Reshaping an antibody against a NifU C-terminal domain

The starting design is an antibody Fv that sits against a largely helical face of its target, a NIF system FeS cluster assembly NifU C-terminal domain-containing protein. All structures and outcomes here come from computer modelling and, however plausible, have not been tested by experiment.

Target: MREKVESALAKVRPALQADGGDVELVEVSEGVVKLKLKGACAGCPMSAMTLRDGIERLLKEQIPEIKEVVSV

Starting design: VH: EVQLVESGGGLVQPGGSLRLSCAASGFTLGFLPVHWVRQAPGKGLEWVGAIMALFDMTNYADSVKGRFTISADTSKNTAYLQMNSLRAEDTAVYYCARAEPGDIYYALGYWGQGTLVTVSS VL: DIQMTQSPSSLSASVGDRVTITCRASQVIDDFLAWYQQKPGKAPKLLIYAADTLESGVPSRFSGSGSGTDFTLTISSLQPEDFATYYCQQSYSTLYTFGQGTKVEIK

Computed backbone of the complex, before any changes:
């Protein structure tokens, strides 16, 4: 699962980096994906929650086994 | 050079519909939201809503929720504001705006010139 | 929603005056506060972000201060080109809100 998640994240990283942000995959365990949002992606907590929810939707479309995405 | 250009404004009757465009150049629509902000004649700025184009995620002000829809077409690098069930109080200049890249405060550093929408019988 | 209340709604001042505009948020917004200047017929222009950081190209006579709920925009010596309407705006929430504006007029 980790490899599939990393591959999916790699598809959006260029867009995040162009806007001054980034994302790091911390852990994948039991269908839970832990991410660290970086740079502009780690702004106000409310904005970070919206971005996390967007990433979660993307990942679930590609990897139906994912239960949730959380940020650390 | 970053530019935002609004278009599609005009005269429309109450209850009517209108679609505004925000064409972006000098950057690609991404995770930093594109915002719509309006200003009624002689009044202050009112935030309308925003789209995070990368994930097609939107937020709206209560005053327009259910009547307005924000979308994006990434192939055209353009955001849209679909306005339905228009009322006289929706008469305003409509701006699109965006934060600068790398800004963690998301202040609106780039603005278009605005497009006028007039809702009148 | 986070309500932003500016004071005063308008003021008259002379060239060279020190001008102070205040903005109060209905809840804590840390330093997620921006100030904009708008002249008639023009789009708003970002002056200050992060409560106290000048946007590139903004004259040093503009300054911002405050954190939490109470914020101030100061123009240390008003110039003819500074007659405009000023808005504060919070970006703490994904639902942005503006203050009602402060019109600065020539006395």
């Amino acid at each position: 699962m980790r490899e599939k998640v990393e591959s999916a994240l790699a598809k959006v990283r260029p867009a995040l980096q162009a806007d001054g942000g980034d994302v790091e995959l911390v852990e994948v365990s039991e269908g839970v994906v832990k991410l660290k949002l970086k740079g502009a992606c780690a702004g106000c907590p409310m904005s970070a929650m919206t971005l996390r929810d967007g990433i979660e939707r993307l990942l679930k479309e590609q990897i139906p086994e994912i239960k949730e995405v959380v940020s650390v | 050079e970053v530019q935002l250009v609004e278009s599609g404004g005009g005269l429309v009757q109450p209850g009517g519909s209108l679609r505004l465009s925000c064409a972006a150049s000098g950057f690609t629509l991404g995770f930093l939201p594109v915002h719509w902000v309006r200003q009624a004649p002689g009044k202050g700025l009112e935030w309308v809503g925003a789209i995070m184009a990368l994930f097609d995620m939107t937020n709206y002000a209560d005053s327009v929720k259910g009547r307005f829809t924000i979308s994006a077409d990434t192939s055209k690098n353009t955001a849209y504001l679909q306005m339905n069930s228009l009322r006289a109080e929706d008469t305003a200049v409509y701006y699109c705006a965006r934060a600068e890249p790398g800004d963690i405060y998301y202040a609106l550093g780039y603005w278009g010139q605005g497009t006028l929408v007039t809702v009148s019988s | 929603d986070i309500q932003m209340t500016q004071s005063p709604s308008s003021l008259s001042a002379s060239v060279g005056d020190r001008v102070t505009i205040t903005c109060r948020a209905s809840q804590v917004i840390d330093d997620f506060l921006a100030w904009y200047q708008q002249k008639p017929g023009k789009a708003p222009k970002l002056l200050i972000y992060a409560a106290d950081t000048l946007e590139s190209g903004v004259p040093s006579r503009f300054s911002g201060s405050g954190s939490g709920t109470d914020f101030t925009l100061t123009i240390s010596s008003l110039q003819p080109e500074d007659f405009a309407t000023y808005y504060c705006q919070q970006s703490y929430s994904t639902l942005y809100t503006f203050g009602q504006g402060t019109k600065v007029e020539i006395k």

Binder residues and mutations carry HC for heavy chain or LC for light chain, numbered sequentially along each chain. Residues without a prefix belong to the target.

HC F31 in CDR-H1 lies among L16, C41 and L51. From CDR-H2, HC L54 and HC F55 cover hydrophobic helix residues, including V12, I55 and L58. The acidic D19 forms a salt bridge with HC R98 and hydrogen bonds with the backbones of CDR-H1 and CDR-H3. The light chain reaches C44 and M46. Each step is built on, and compared with, the current lead, initially this design.

What happens with HC F31H and HC M52S?

Result: The design ranks far worse, and the model cannot place it reliably. Both original side chains lie against L51, with HC F31 also reaching L16 and C41. Smaller, more polar replacements probably suit this greasy surface poorly, though their effects cannot be separated.

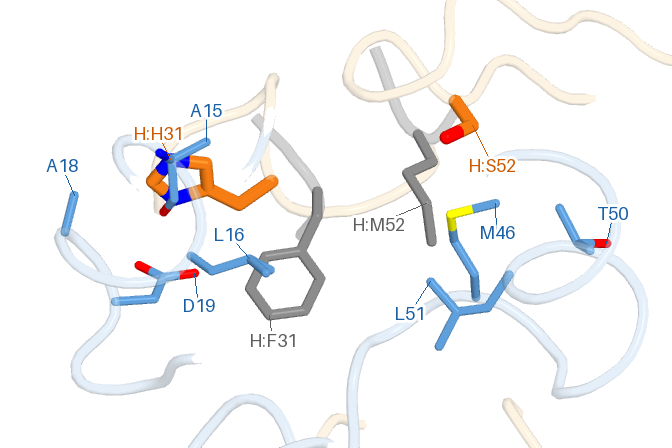
HC F31H and HC M52S near target L16, D19 and L51, with old side chains gray, new ones orange and target residues blue. Only one of the repeated predictions is pictured each time, with dashes for its possible hydrogen bonds; the text goes by what most predictions agree on, which may be fewer bonds.

How do HC T28Y, HC F31N and HC L54F fare?

Result: This variant ranks far worse, with no dependable pose. HC T28 only grazes D19, but the other mutations alter close packing. Asparagine gives up the ring beside L16 and L51, while phenylalanine may crowd V12 and A15.

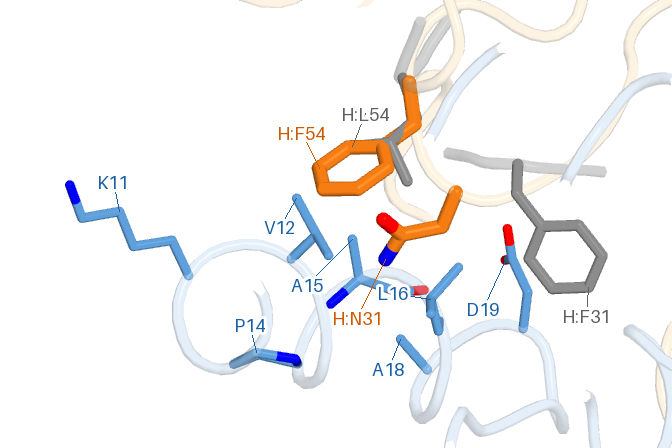
HC F31N and HC L54F, overlaid on the earlier pose, near target V12, A15, L16 and D19.

What about HC F55Y, HC D56N and LC S93T?

Result: Far worse is how they rank, and the placement is uncertain. HC D56 and LC S93 merely brush R57 and M46. HC F55 nestles against L51, G54, I55 and L58, where tyrosine's hydroxyl might lack room or a partner.

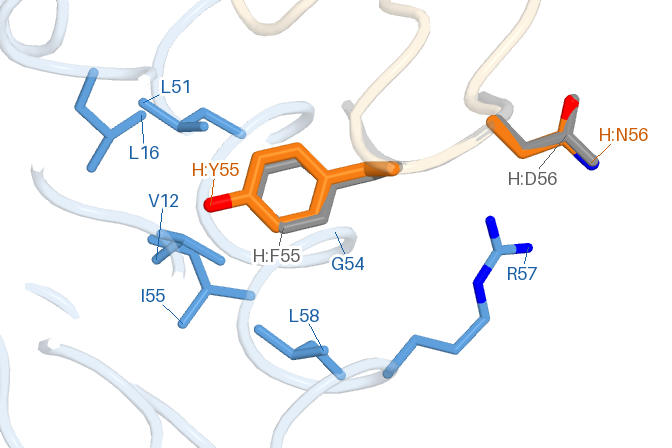
HC F55Y and HC D56N, overlaid on the earlier pose, near target L51, I55, R57 and L58.

Where do HC F31I, HC F55L and HC I104D leave the design?

Result: It ranks far worse and has no trustworthy pose. Isoleucine and leucine stay hydrophobic, but may not fill the space around L51 as the flat rings do. HC I104D also adds charge at a position skirting G39, A40, G43 and C44, so the cause is unclear.

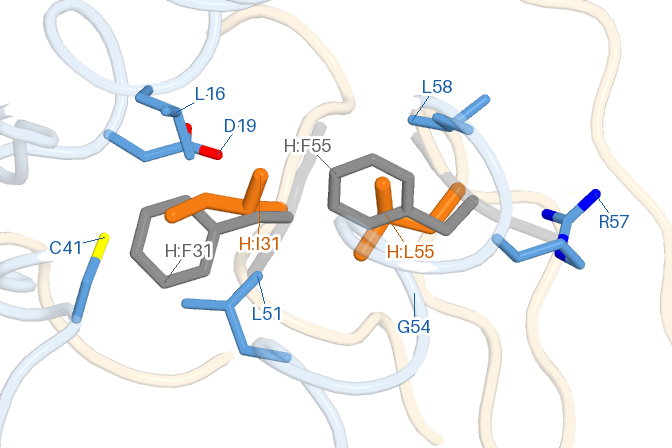
HC F31I and HC F55L near target L16, C41, L51 and L58.

What do HC L29F and LC S91D do?

Result: The pair ranks better and becomes the current lead. HC position 29, in CDR-H1, makes no lasting target contact either way, and LC position 91, in CDR-L3, still just brushes C44. Elsewhere, HC I104 gains packing on A42 and G43, while HC Y106 loses its packing on A40 and LC Y92 on C44. The loops may settle differently, but the contacts do not clearly explain the gain.

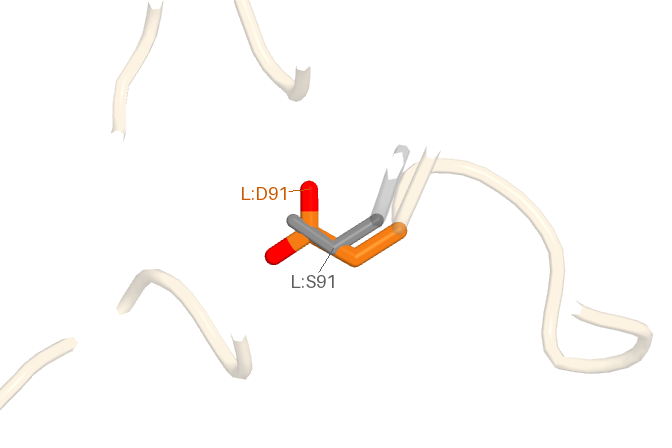
LC S91D, with no target residue close enough to draw.

How does the design respond to HC L32K and HC E100K?

Result: It ranks better, and both mutations join the current lead. HC K32 keeps the leucine's packing and backbone hydrogen bond with D19, while HC position 100 stays without a steady contact. HC I104 picks up A40 as HC Y106 loses its hydrogen bond there. Extra positive charge may suit the neighbourhood of D19, although no new salt bridge appears.

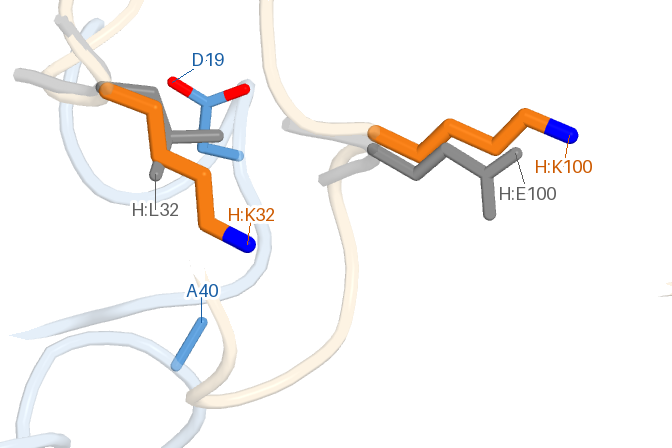
HC L32K and HC E100K near target D19 and A40.

What comes of HC K32N, HC F55E and LC T94F?

Result: The combination ranks far worse, leaving the pose unresolved. Glutamate puts a charge where the ring meets V12, L51, I55 and L58, a likely penalty. The design also gives up the lysine beside D19 and adds bulk near M46 and T50.

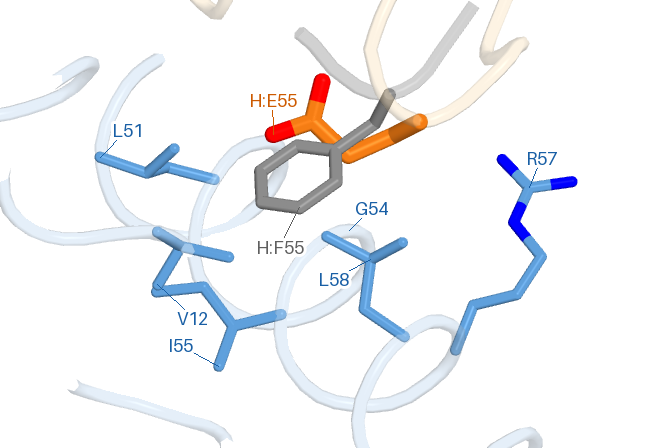
HC F55E near target V12, L51, I55 and L58.

And HC K32N with HC L54Y?

Result: These rank far worse too, without a reliable fit. The leucine rests on V12 and A15, where a tyrosine may be too large. Asparagine could also serve D19 less well than the longer, charged lysine.

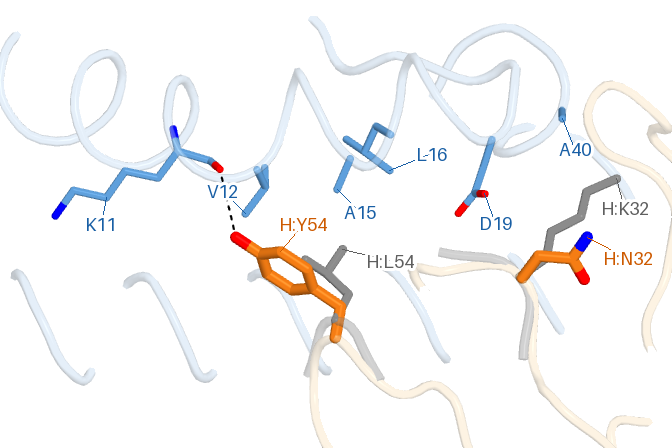
HC L54Y and HC K32N near target V12, A15 and D19.

What follows from HC R98E, HC Y106K and LC D91Q?

Result: The variant ranks far worse. None of the new residues holds a steady target contact, so the HC R98 salt bridge to D19 and HC Y106 packing on S47 disappear. HC K32 forms its own salt bridge to D19 but loses its backbone hydrogen bond, and HC P101 slips off D19. Reversing a charge beside that aspartate plausibly unsettles the surrounding loops.

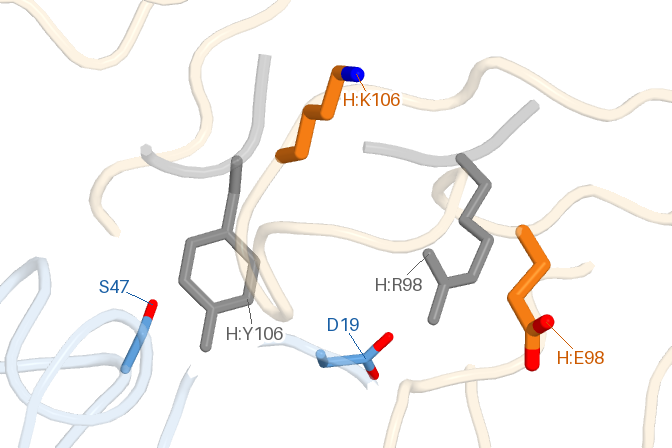
HC Y106K and HC R98E near target D19 and S47.

How do HC F55Y, HC P101R and LC F32D compare?

Result: They rank far worse, and no convincing pose emerges. The hydroxyl returns to the hydrophobic helix patch, CDR-H3 loses a rigid proline against D19, and an acid replaces the ring on C44. Any of these could be responsible.

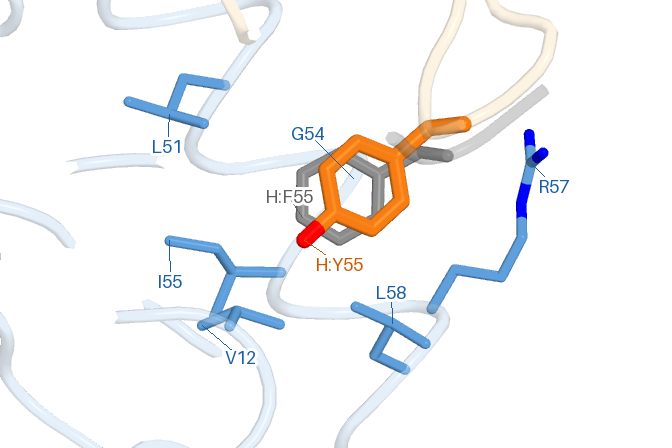
HC F55Y near target L51, G54, I55 and L58.

What is the effect of HC I104L, LC D31K and LC F32Y?

Result: Together they rank better and are carried into the current lead. LC Y32, in CDR-L1, keeps the packing on C44, extends it to G43 and P45, and hydrogen bonds to the G43 backbone. HC L104 lets go of A40, A42 and G43, while HC D103 and HC Y106 gain hydrogen bonds to the A40 backbone. LC position 31 has no steady contact before or after. Satisfying exposed backbone groups probably helps, but no mutation can take sole credit.

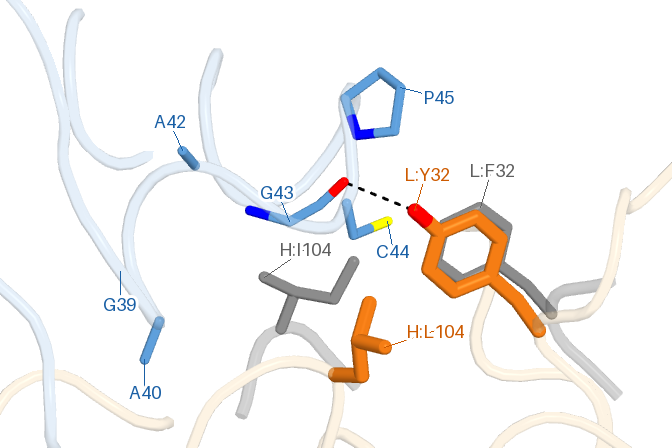
LC F32Y and HC I104L near target A40, G43, C44 and P45.

What do HC G30S and HC R98K bring?

Result: The design ranks far worse. Serine adds packing on A15 and a hydrogen bond to D19, both only grazed by glycine, and lysine preserves the D19 salt bridge. Yet HC L54 loses V12, and LC Y32 loses its hydrogen bond to G43. A shifted fit is possible, but the contacts hardly explain so large a drop.

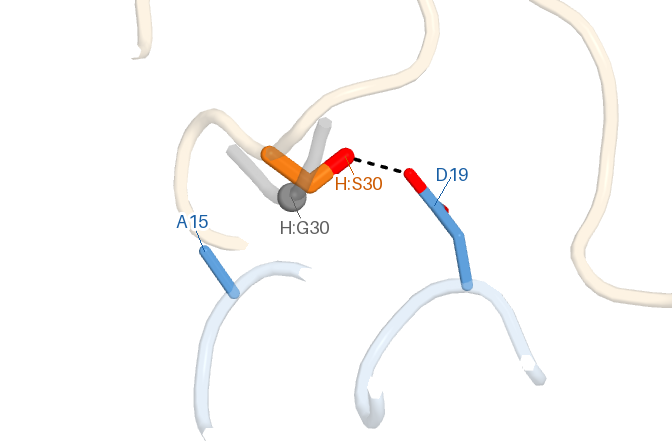
HC G30S near target A15 and D19.

What about HC K32R, HC L54F and HC P101W?

Result: This set ranks far worse, and its position on the target is uncertain. All three side chains grow, HC 54 beside V12 and A15 and the others beside D19. Crowding is a reasonable guess.

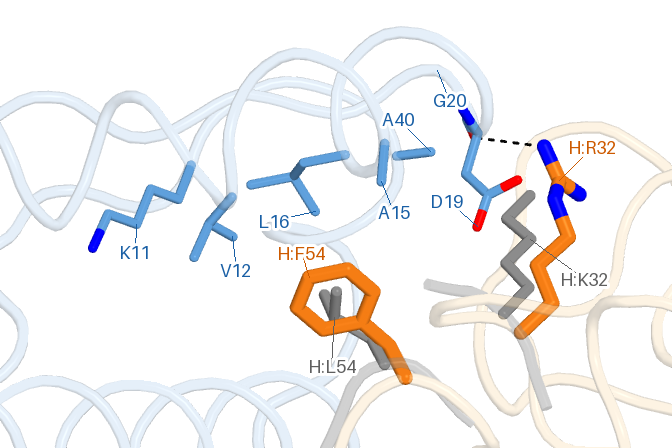
HC L54F and HC K32R near target V12, A15 and D19.

How do HC P101M, HC D103P and LC S93T turn out?

Result: They rank far worse, with no settled pose. LC S93 only skims M46, but HC P101 rests on D19, and HC D103 touches G39 and hydrogen bonds to the A40 backbone. Removing one proline and adding another may reshape CDR-H3.

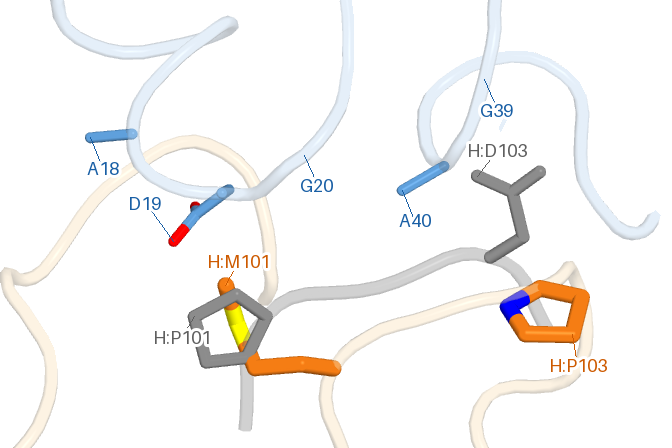
HC P101M and HC D103P near target D19, G39 and A40.

What happens with HC F31H, HC D56R and LC Y92P?

Result: The variant ranks far worse. Histidine retains L16, D19 and L51 but loses A40, C41 and a backbone hydrogen bond with A15, suggesting it fills the site less well. HC R56 gains a salt bridge to E61 but sits close to the like-charged R57. Proline gives up the faint light-chain contact with C44 and M46.

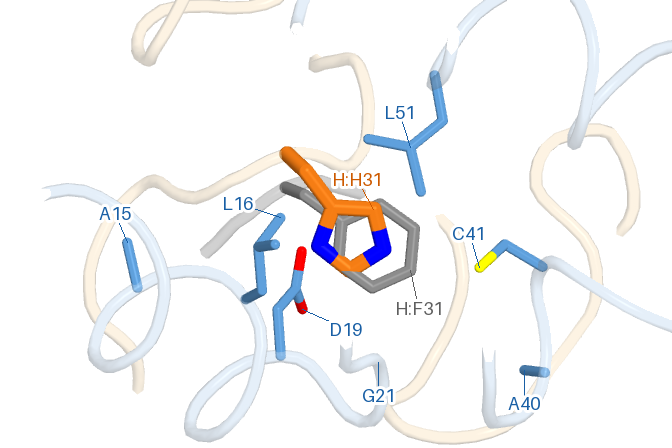
HC F31H near target L16, A40, C41 and L51.

The best design overall carries HC L29F, HC L32K, HC E100K, HC I104L, LC D31K, LC F32Y and LC S91D. It ranks far better than the start, and its predicted interface is confident.

Final design: VH: EVQLVESGGGLVQPGGSLRLSCAASGFTFGFKPVHWVRQAPGKGLEWVGAIMALFDMTNYADSVKGRFTISADTSKNTAYLQMNSLRAEDTAVYYCARAKPGDLYYALGYWGQGTLVTVSS VL: DIQMTQSPSSLSASVGDRVTITCRASQVIDKYLAWYQQKPGKAPKLLIYAADTLESGVPSRFSGSGSGTDFTLTISSLQPEDFATYYCQQDYSTLYTFGQGTKVEIK

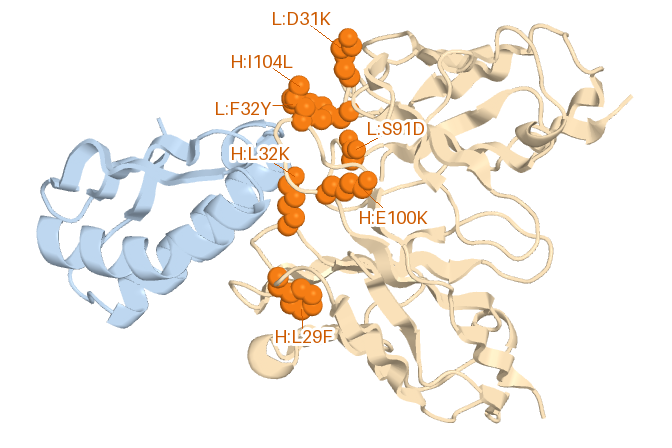
The final complex, with the target pale blue, the binder pale orange and side chains that differ from the start as orange spheres.

The predictions favor a hydrophobic core on the target's helices: phenylalanine at HC 31 and HC 55, leucine at HC 54 and methionine at HC 52. Around D19, they favor HC R98 for the salt bridge, HC K32 and HC G102 for backbone hydrogen bonds, and HC P101 for packing. Along the stretch from G39 to P45, they favor side chains that hydrogen bond to the target's backbone: HC D103, HC Y106 and LC Y32.

The changes to avoid appear to be polar or non-aromatic replacements for the two phenylalanines, rings at HC 54, loss of HC R98 or HC P101, and positive charge beside R57. Because every step combines mutations, these are patterns across designs, and no single residue's contribution is established.